# Designing a minibinder against a Roseobacteraceae cupin

The target is a cupin from Roseobacteraceae.

Target sequence: MTIIKAGTAKRDEAGQDDPLGPYRAELISDTGHLTQFGAFIEELPPGSHSSYAHWHRSEDEMMLVLSGEVVAIENGVETVLTPGDAACWKAGDAVAHTLHNRSDAPVRYIVIGTRAAKDTVTYPNHDRVLHFDRATRERTYTTLAGAPSSGPLKS

Starting binder: MEIEELPTEKRIKVNGITATVVYRFSAVSGYLTGYIRVYVKAEDENNPLLKKAKEIAKKIEERLQKEVSDKEEAKEAAKEELEEFKKELS

Predicted structure:
Amino acid sequence: MTIIKAGTAKRDEAGQDDPLGPYRAELISDTGHLTQFGAFIEELPPGSHSSYAHWHRSEDEMMLVLSGEVVAIENGVETVLTPGDAACWKAGDAVAHTLHNRSDAPVRYIVIGTRAAKDTVTYPNHDRVLHFDRATRERTYTTLAGAPSSGPLKS
Amino acid sequence: MEIEELPTEKRIKVNGITATVVYRFSAVSGYLTGYIRVYVKAEDENNPLLKKAKEIAKKIEERLQKEVSDKEEAKEAAKEELEEFKKELS
Repeated sequence: MTIIKAGTAKRDEAGQDDPLGPYRAELISDTGHLTQFGAFIEELPPGSHSSYAHWHRSEDEMMLVLSGEVVAIENGVETVLTPGDAACWKAGDAVAHTLHNRSDAPVRYIVIGTRAAKDTVTYPNHDRVLHFDRATRERTYTTLAGAPSSGPLKS
Repeated sequence: MEIEELPTEKRIKVNGITATVVYRFSAVSGYLTGYIRVYVKAEDENNPLLKKAKEIAKKIEERLQKEVSDKEEAKEAAKEELEEFKKELS
């Protein structure tokens, strides 16, 4: 499938009990069978967060606002993004980031991330590092200090 | 057995207790990054089963986080764990 008409992509969503709040996603790259990166449109209702604050060792991430507005939080520093604004988070840069809709209307943005063979994801506010291998699908957690850990990320 | 489903969660209600398993994995990563959480609520905070339900939910969360490596495994495991939750609280 090469042409994906608006509103026809595969969808994903989270409900009210999700610690980050509800959201919807349009899975553009998955619908198009792309494998070297993921790209999807996320819609956040008022109050929702995109993720726990995190940064990737081996995967670039970017986002671009399509409609509405969202607050980008980068190591605690807040910036309001509006349509046409973008954020780029280079692999290995220790800029822990998340998006929070503090407005009274939904925000829509595209998120794109590369897919490395192996990566770590650091969650500095949770004392956790996720280590994963894409080929084996092995996932393990350590603390920031490197001690073995398991257990959930807190909201 | 009445399991309610959304793409990132499953829940069941038993004897006035609702248990929800949330499994949110990022589509950007191909569903390899994410989290699993298990919550219980009671309609009546004095429900005598609430303490037992919370203990079971904590064990479910611990098992799922150890055993599950992606979203599809989480979906199947959540279903199985909620069926056992119902049996333990029935």

Every structure and binding outcome here comes from prediction, not from measurement.

Design 1. Leu32→Trp and Ile36→Leu in the starting binder are predicted to be damaging. Binder Leu32 sits in a loop against the target's Phe132 and Arg134, while Ile36, on the binder's fourth strand, only grazes target Pro152. The variant cannot be placed reliably on the target. Tryptophan may be too bulky here, though neither substitution is tested alone.

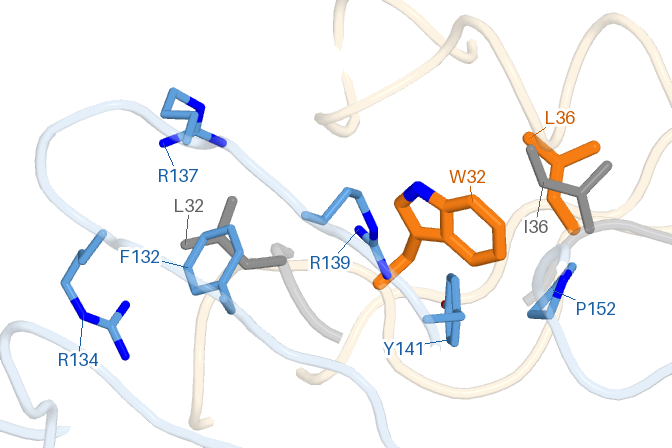
Leu32→Trp and Ile36→Leu near target Phe132, Arg134 and Pro152, with old side chains gray, new ones orange and target residues blue. These views use one predicted model apiece and draw its polar contacts as dashes; the description keeps to bonds found in a majority of the models.

Design 2. Arg24→Trp with Tyr35→His is predicted to be severely damaging. From the binder's third strand, Arg24 forms salt bridges with target Asp18 and Glu42 and hydrogen bonds to the target backbone. Binder Tyr35 also bonds to Asp18. No dependable complex emerges, plausibly because tryptophan cannot replace arginine's charge and spread of hydrogen bond donors.

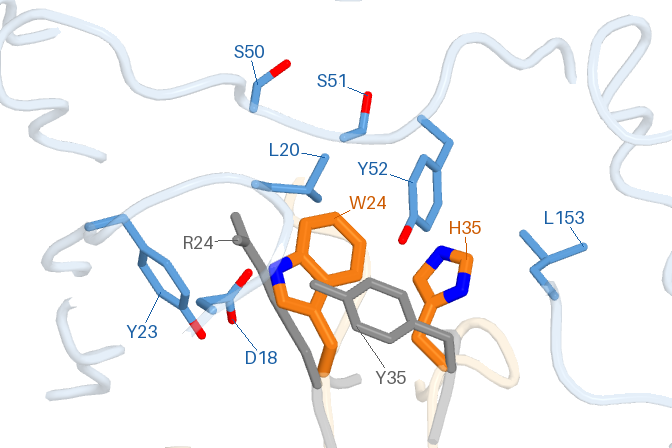
Arg24→Trp and Tyr35→His beside target Asp18, Leu20, Tyr23 and Tyr52.

Design 3. Two helix substitutions, Gln65→Asn and Lys71→Ile, are predicted to be damaging. Binder Gln65 bonds to the backbone of target Gly151, and binder Lys71 pairs with target Asp12. Isoleucine cannot form that salt bridge, a possible cause, but the variant's position is uncertain.

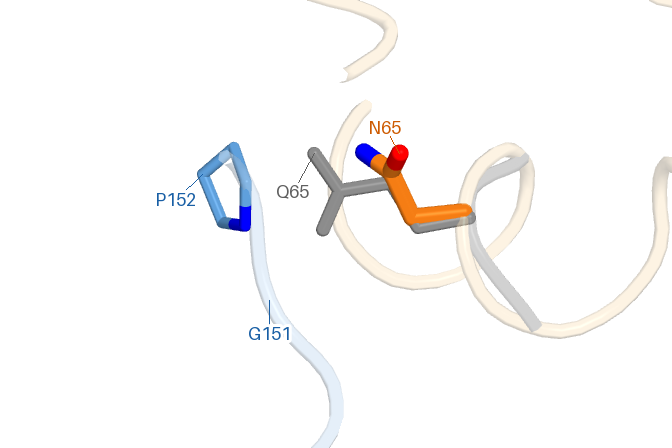
Gln65→Asn, overlaid on the earlier design's pose, near target Gly151 and Pro152.

Design 4. Glu9→Ser and Arg37→Trp are predicted to be strongly advantageous, making this the current lead. Binder Glu9 holds a negative charge close to target Asp17, whereas serine offers it a hydrogen bond. On the fourth strand, Arg37 hardly engages the target, but tryptophan lies against target Asp18, Pro19, Leu20, Tyr52 and Lys154. Both reduced repulsion and broad aromatic packing may contribute.

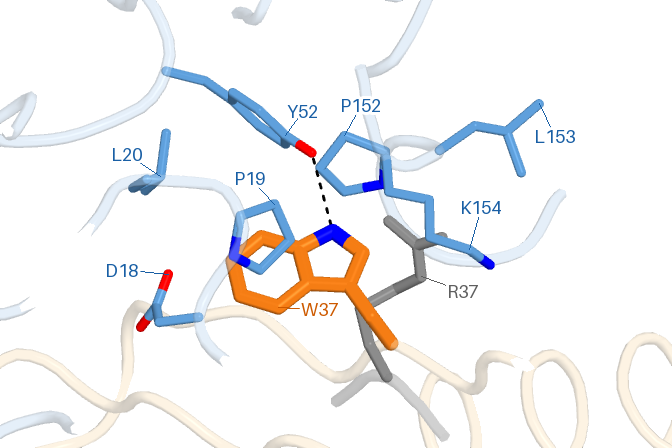
Arg37→Trp among target Asp18, Pro19, Leu20, Tyr52 and Lys154.

Design 5. Applied to the current lead, Ser9→Arg and Gln65→Glu are predicted to be severely damaging. Binder Arg9 gains a salt bridge to target Asp17, while Glu65 loses glutamine's hydrogen bonds to target Ser150 and Gly151. An acid may be costly to bury here, but the contacts do not clearly explain so large a drop.

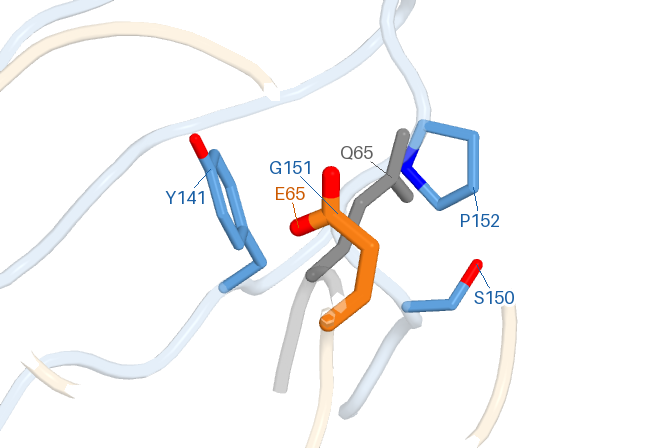
Gln65→Glu beside target Ser150, Gly151 and Pro152.

Design 6. Together, Trp37→Arg, Glu55→Lys and Gln65→Asn are predicted to be damaging. Binder Arg37 keeps a hydrogen bond to target Tyr52 but gives up the ring's packing, the likeliest cost. On the binder's first helix, position 55 makes no lasting contact either way, and Asn65 rests on target Pro152.

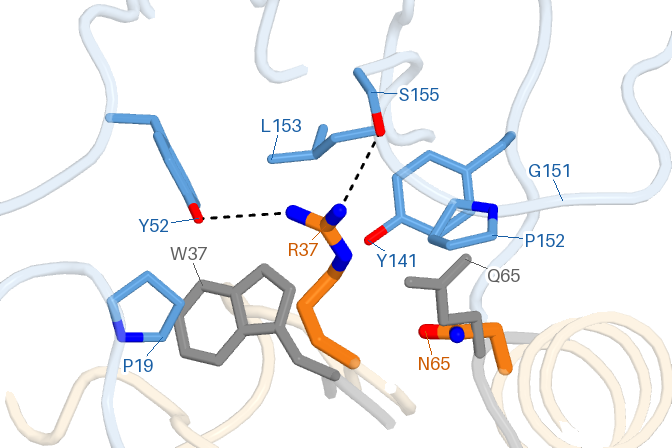
Trp37→Arg and Gln65→Asn near target Pro19, Tyr52 and Pro152.

Design 7. Thr8→Val, Arg11→Gln and Trp37→Arg are predicted to be severely damaging. They replace a threonine touching target Ala14, an arginine paired with target Asp17 and the well-packed tryptophan. The binder finds no convincing placement, perhaps because several holds on one stretch of the target weaken at once.

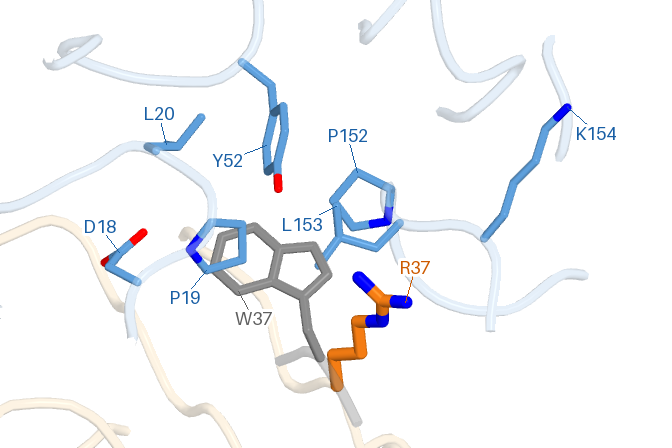
Trp37→Arg beside target Asp18, Pro19, Leu20 and Tyr52.

Design 8. The pair Leu32→Asp and Val38→Tyr is predicted to be severely damaging. Binder Leu32 nestles among target Phe132, Arg134, Arg137 and Arg139, while binder Val38 merely brushes target Lys154. The new complex is too uncertain to read, but despite its arginines this patch may prefer nonpolar packing to a short acid.

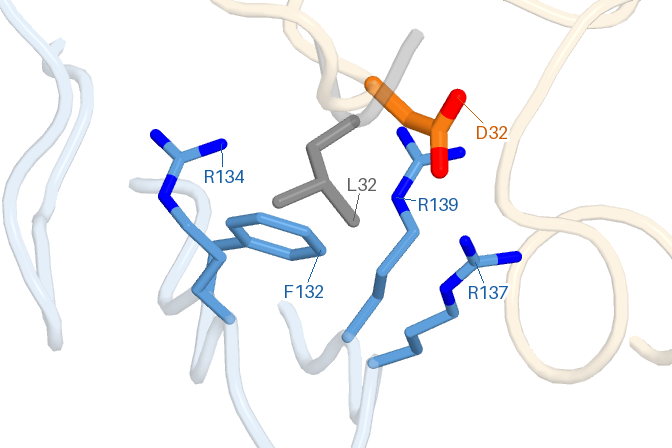
Leu32→Asp among target Phe132, Arg134, Arg137 and Arg139.

Design 9. Introducing two tyrosines, Thr8→Tyr and Arg11→Tyr, is predicted to be damaging. Binder Tyr8 lies against target Ala14 and Gly15, and Tyr11 loses the salt bridge to target Asp17 without a steady replacement. Binder Val28 and Trp37 also shed some packing, so the rings may disturb the wider fit.

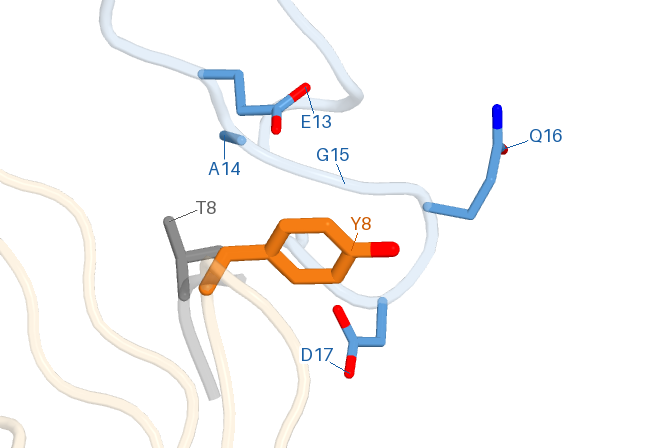
Thr8→Tyr beside target Glu13, Ala14 and Gly15.

Design 10. Arg24→Asp, Val28→Thr and Trp37→Gln are predicted to be severely damaging. Binder Asp24 faces target Asp18 with a like charge in place of a salt bridge. The more polar Thr28 loses valine's contacts with target Phe40 and Val111, and Gln37 scarcely reaches the target. Any of these could contribute.

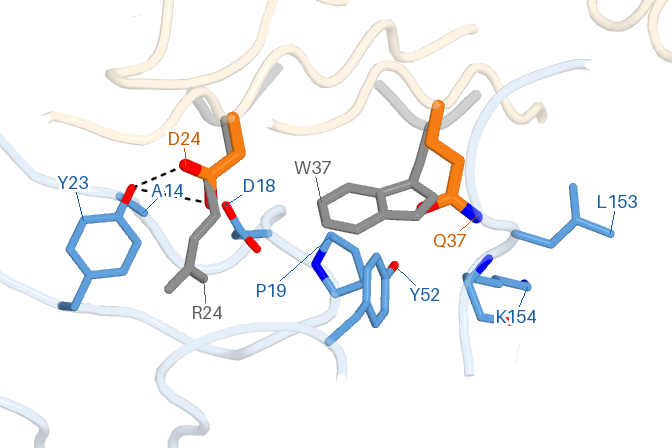
Arg24→Asp and Trp37→Gln near target Asp18, Pro19, Tyr23 and Tyr52.

Design 11. Enlarging two loop residues, Ala27→Tyr and Val28→Trp, is predicted to be severely damaging. The rings reach new partners, including target Leu27 and Trp89, but both positions lose their backbone hydrogen bonds to target Arg115. Binder Trp37 also loses contact with target Asp18 and Leu20, suggesting that the bulk shifts the binder.

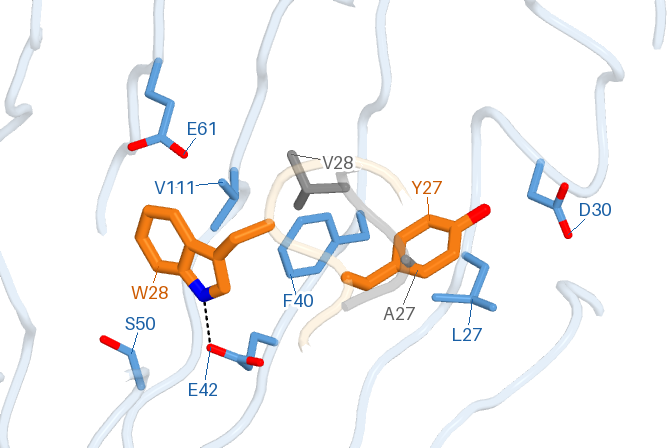
Ala27→Tyr and Val28→Trp among target Leu27, Phe40, Glu42 and Val111.

Design 12. Thr8→Gly, Tyr39→Phe and Gln65→Asn are predicted to be advantageous, and all three join the current lead. Binder Phe39 trades a hydrogen bond to the backbone of target Asp17 for nonpolar contact with Pro19, and Asn65 sits against target Gly151 and Pro152. Glycine itself makes little contact, but its flexibility may allow the new backbone bond between binder Pro7 and target Gly15. The gain cannot be assigned to one substitution.

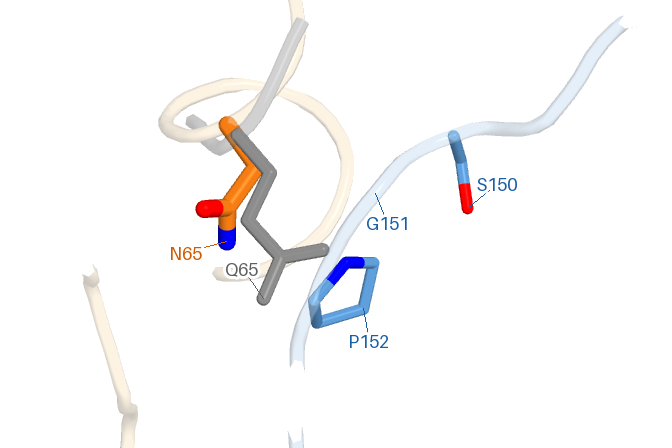
Gln65→Asn beside target Ser150, Gly151 and Pro152.

Design 13. Combining Thr33→Met with Tyr35→Asn is predicted to be advantageous, and both are carried forward. Binder Thr33 touches target Leu130 and Phe132, whereas the longer, flexible methionine keeps Leu130 and reaches His54, His56 and Val121. Binder position 35 leaves target Leu20, Tyr52 and Tyr123, instead meeting Pro152 and bonding to the backbone of Leu153. The pair may fill this region better.

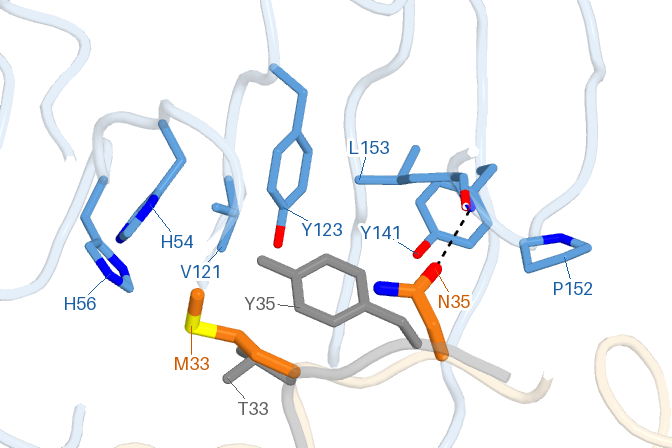
Thr33→Met and Tyr35→Asn near target His54, His56, Val121, Pro152 and Leu153.

Design 14. Ser29→Asp, Asn65→Leu and Lys71→Gly are predicted to be severely damaging. Binder Asp29 swaps a backbone hydrogen bond to target Arg134 for a salt bridge, and Leu65 still touches target Pro152. Glycine removes the salt bridge to target Asp12 and may destabilize the binder's second helix, though its effect is not isolated.

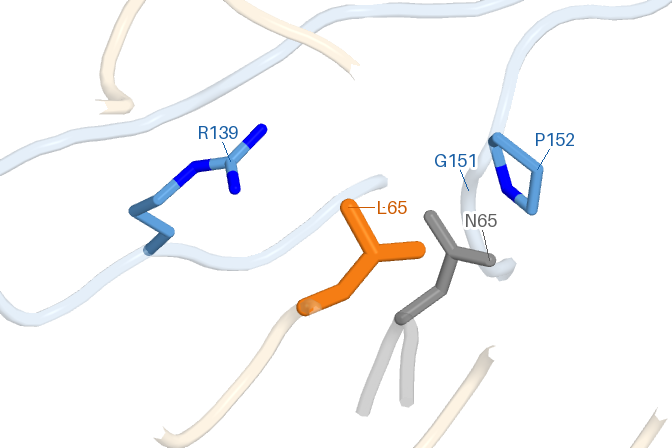
Asn65→Leu beside target Arg139, Gly151 and Pro152.

Design 15. Arg11→Leu and Asp70→Asn are predicted to be tolerated, with essentially no change, so the current lead stays. Target Asp17 loses both its salt bridge with binder Arg11 and its hydrogen bond with binder Ser9, suggesting these are dispensable here. Position 70 only skims target Arg137 in either form.

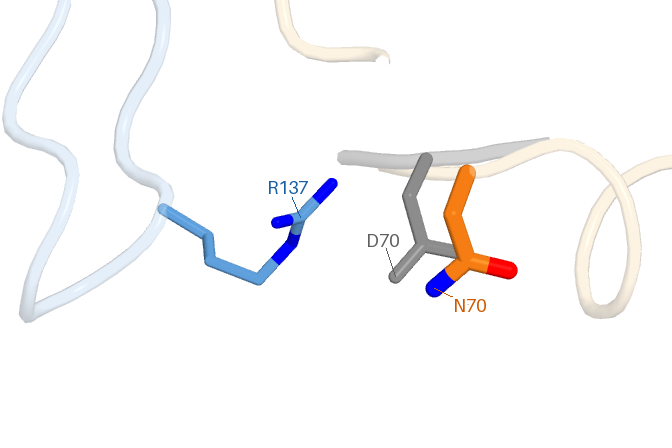
Asp70→Asn beside target Arg137.

The best overall is design 13, predicted to bind far better than the start. It carries Thr8→Gly, Glu9→Ser, Thr33→Met, Tyr35→Asn, Arg37→Trp, Tyr39→Phe and Gln65→Asn.

Final binder: MEIEELPGSKRIKVNGITATVVYRFSAVSGYLMGNIWVFVKAEDENNPLLKKAKEIAKKIEERLNKEVSDKEEAKEAAKEELEEFKKELS

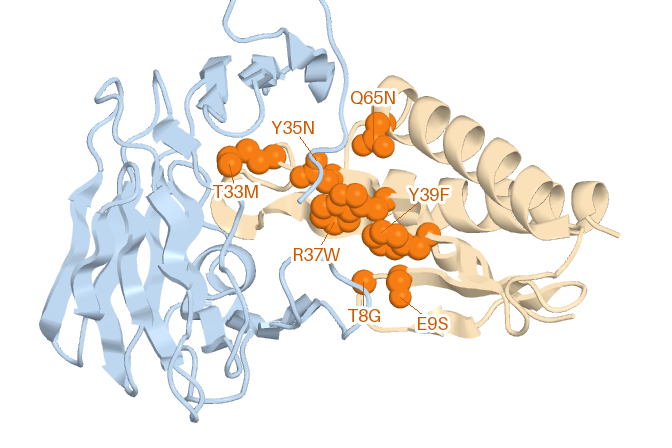
The final complex, with the target pale blue, the binder pale orange and side chains that differ from the start as orange spheres.

Because substitutions come in groups, the preferences at each position are inferences. The predictions favor an interface carried by the binder's third and fourth strands and the loop between them. That means a positive Arg24 facing target Asp18, a broad aromatic Trp37 against target Pro19 and Tyr52, and small residues at 27 and 28 that preserve backbone bonds to target Arg115. Nonpolar Leu32 suits the patch around target Phe132, while flexible Met33 reaches the target's histidines, accompanied by a small polar Asn35.

At the edges, the predictions favor Gly8, a small neutral Ser9, Phe39 and Asn65 on the binder, with Lys71 kept beside target Asp12. They disfavor acids facing target Asp17 or Asp18, large rings at binder positions 27, 28 and 32, and trading snug packing for a hoped-for salt bridge.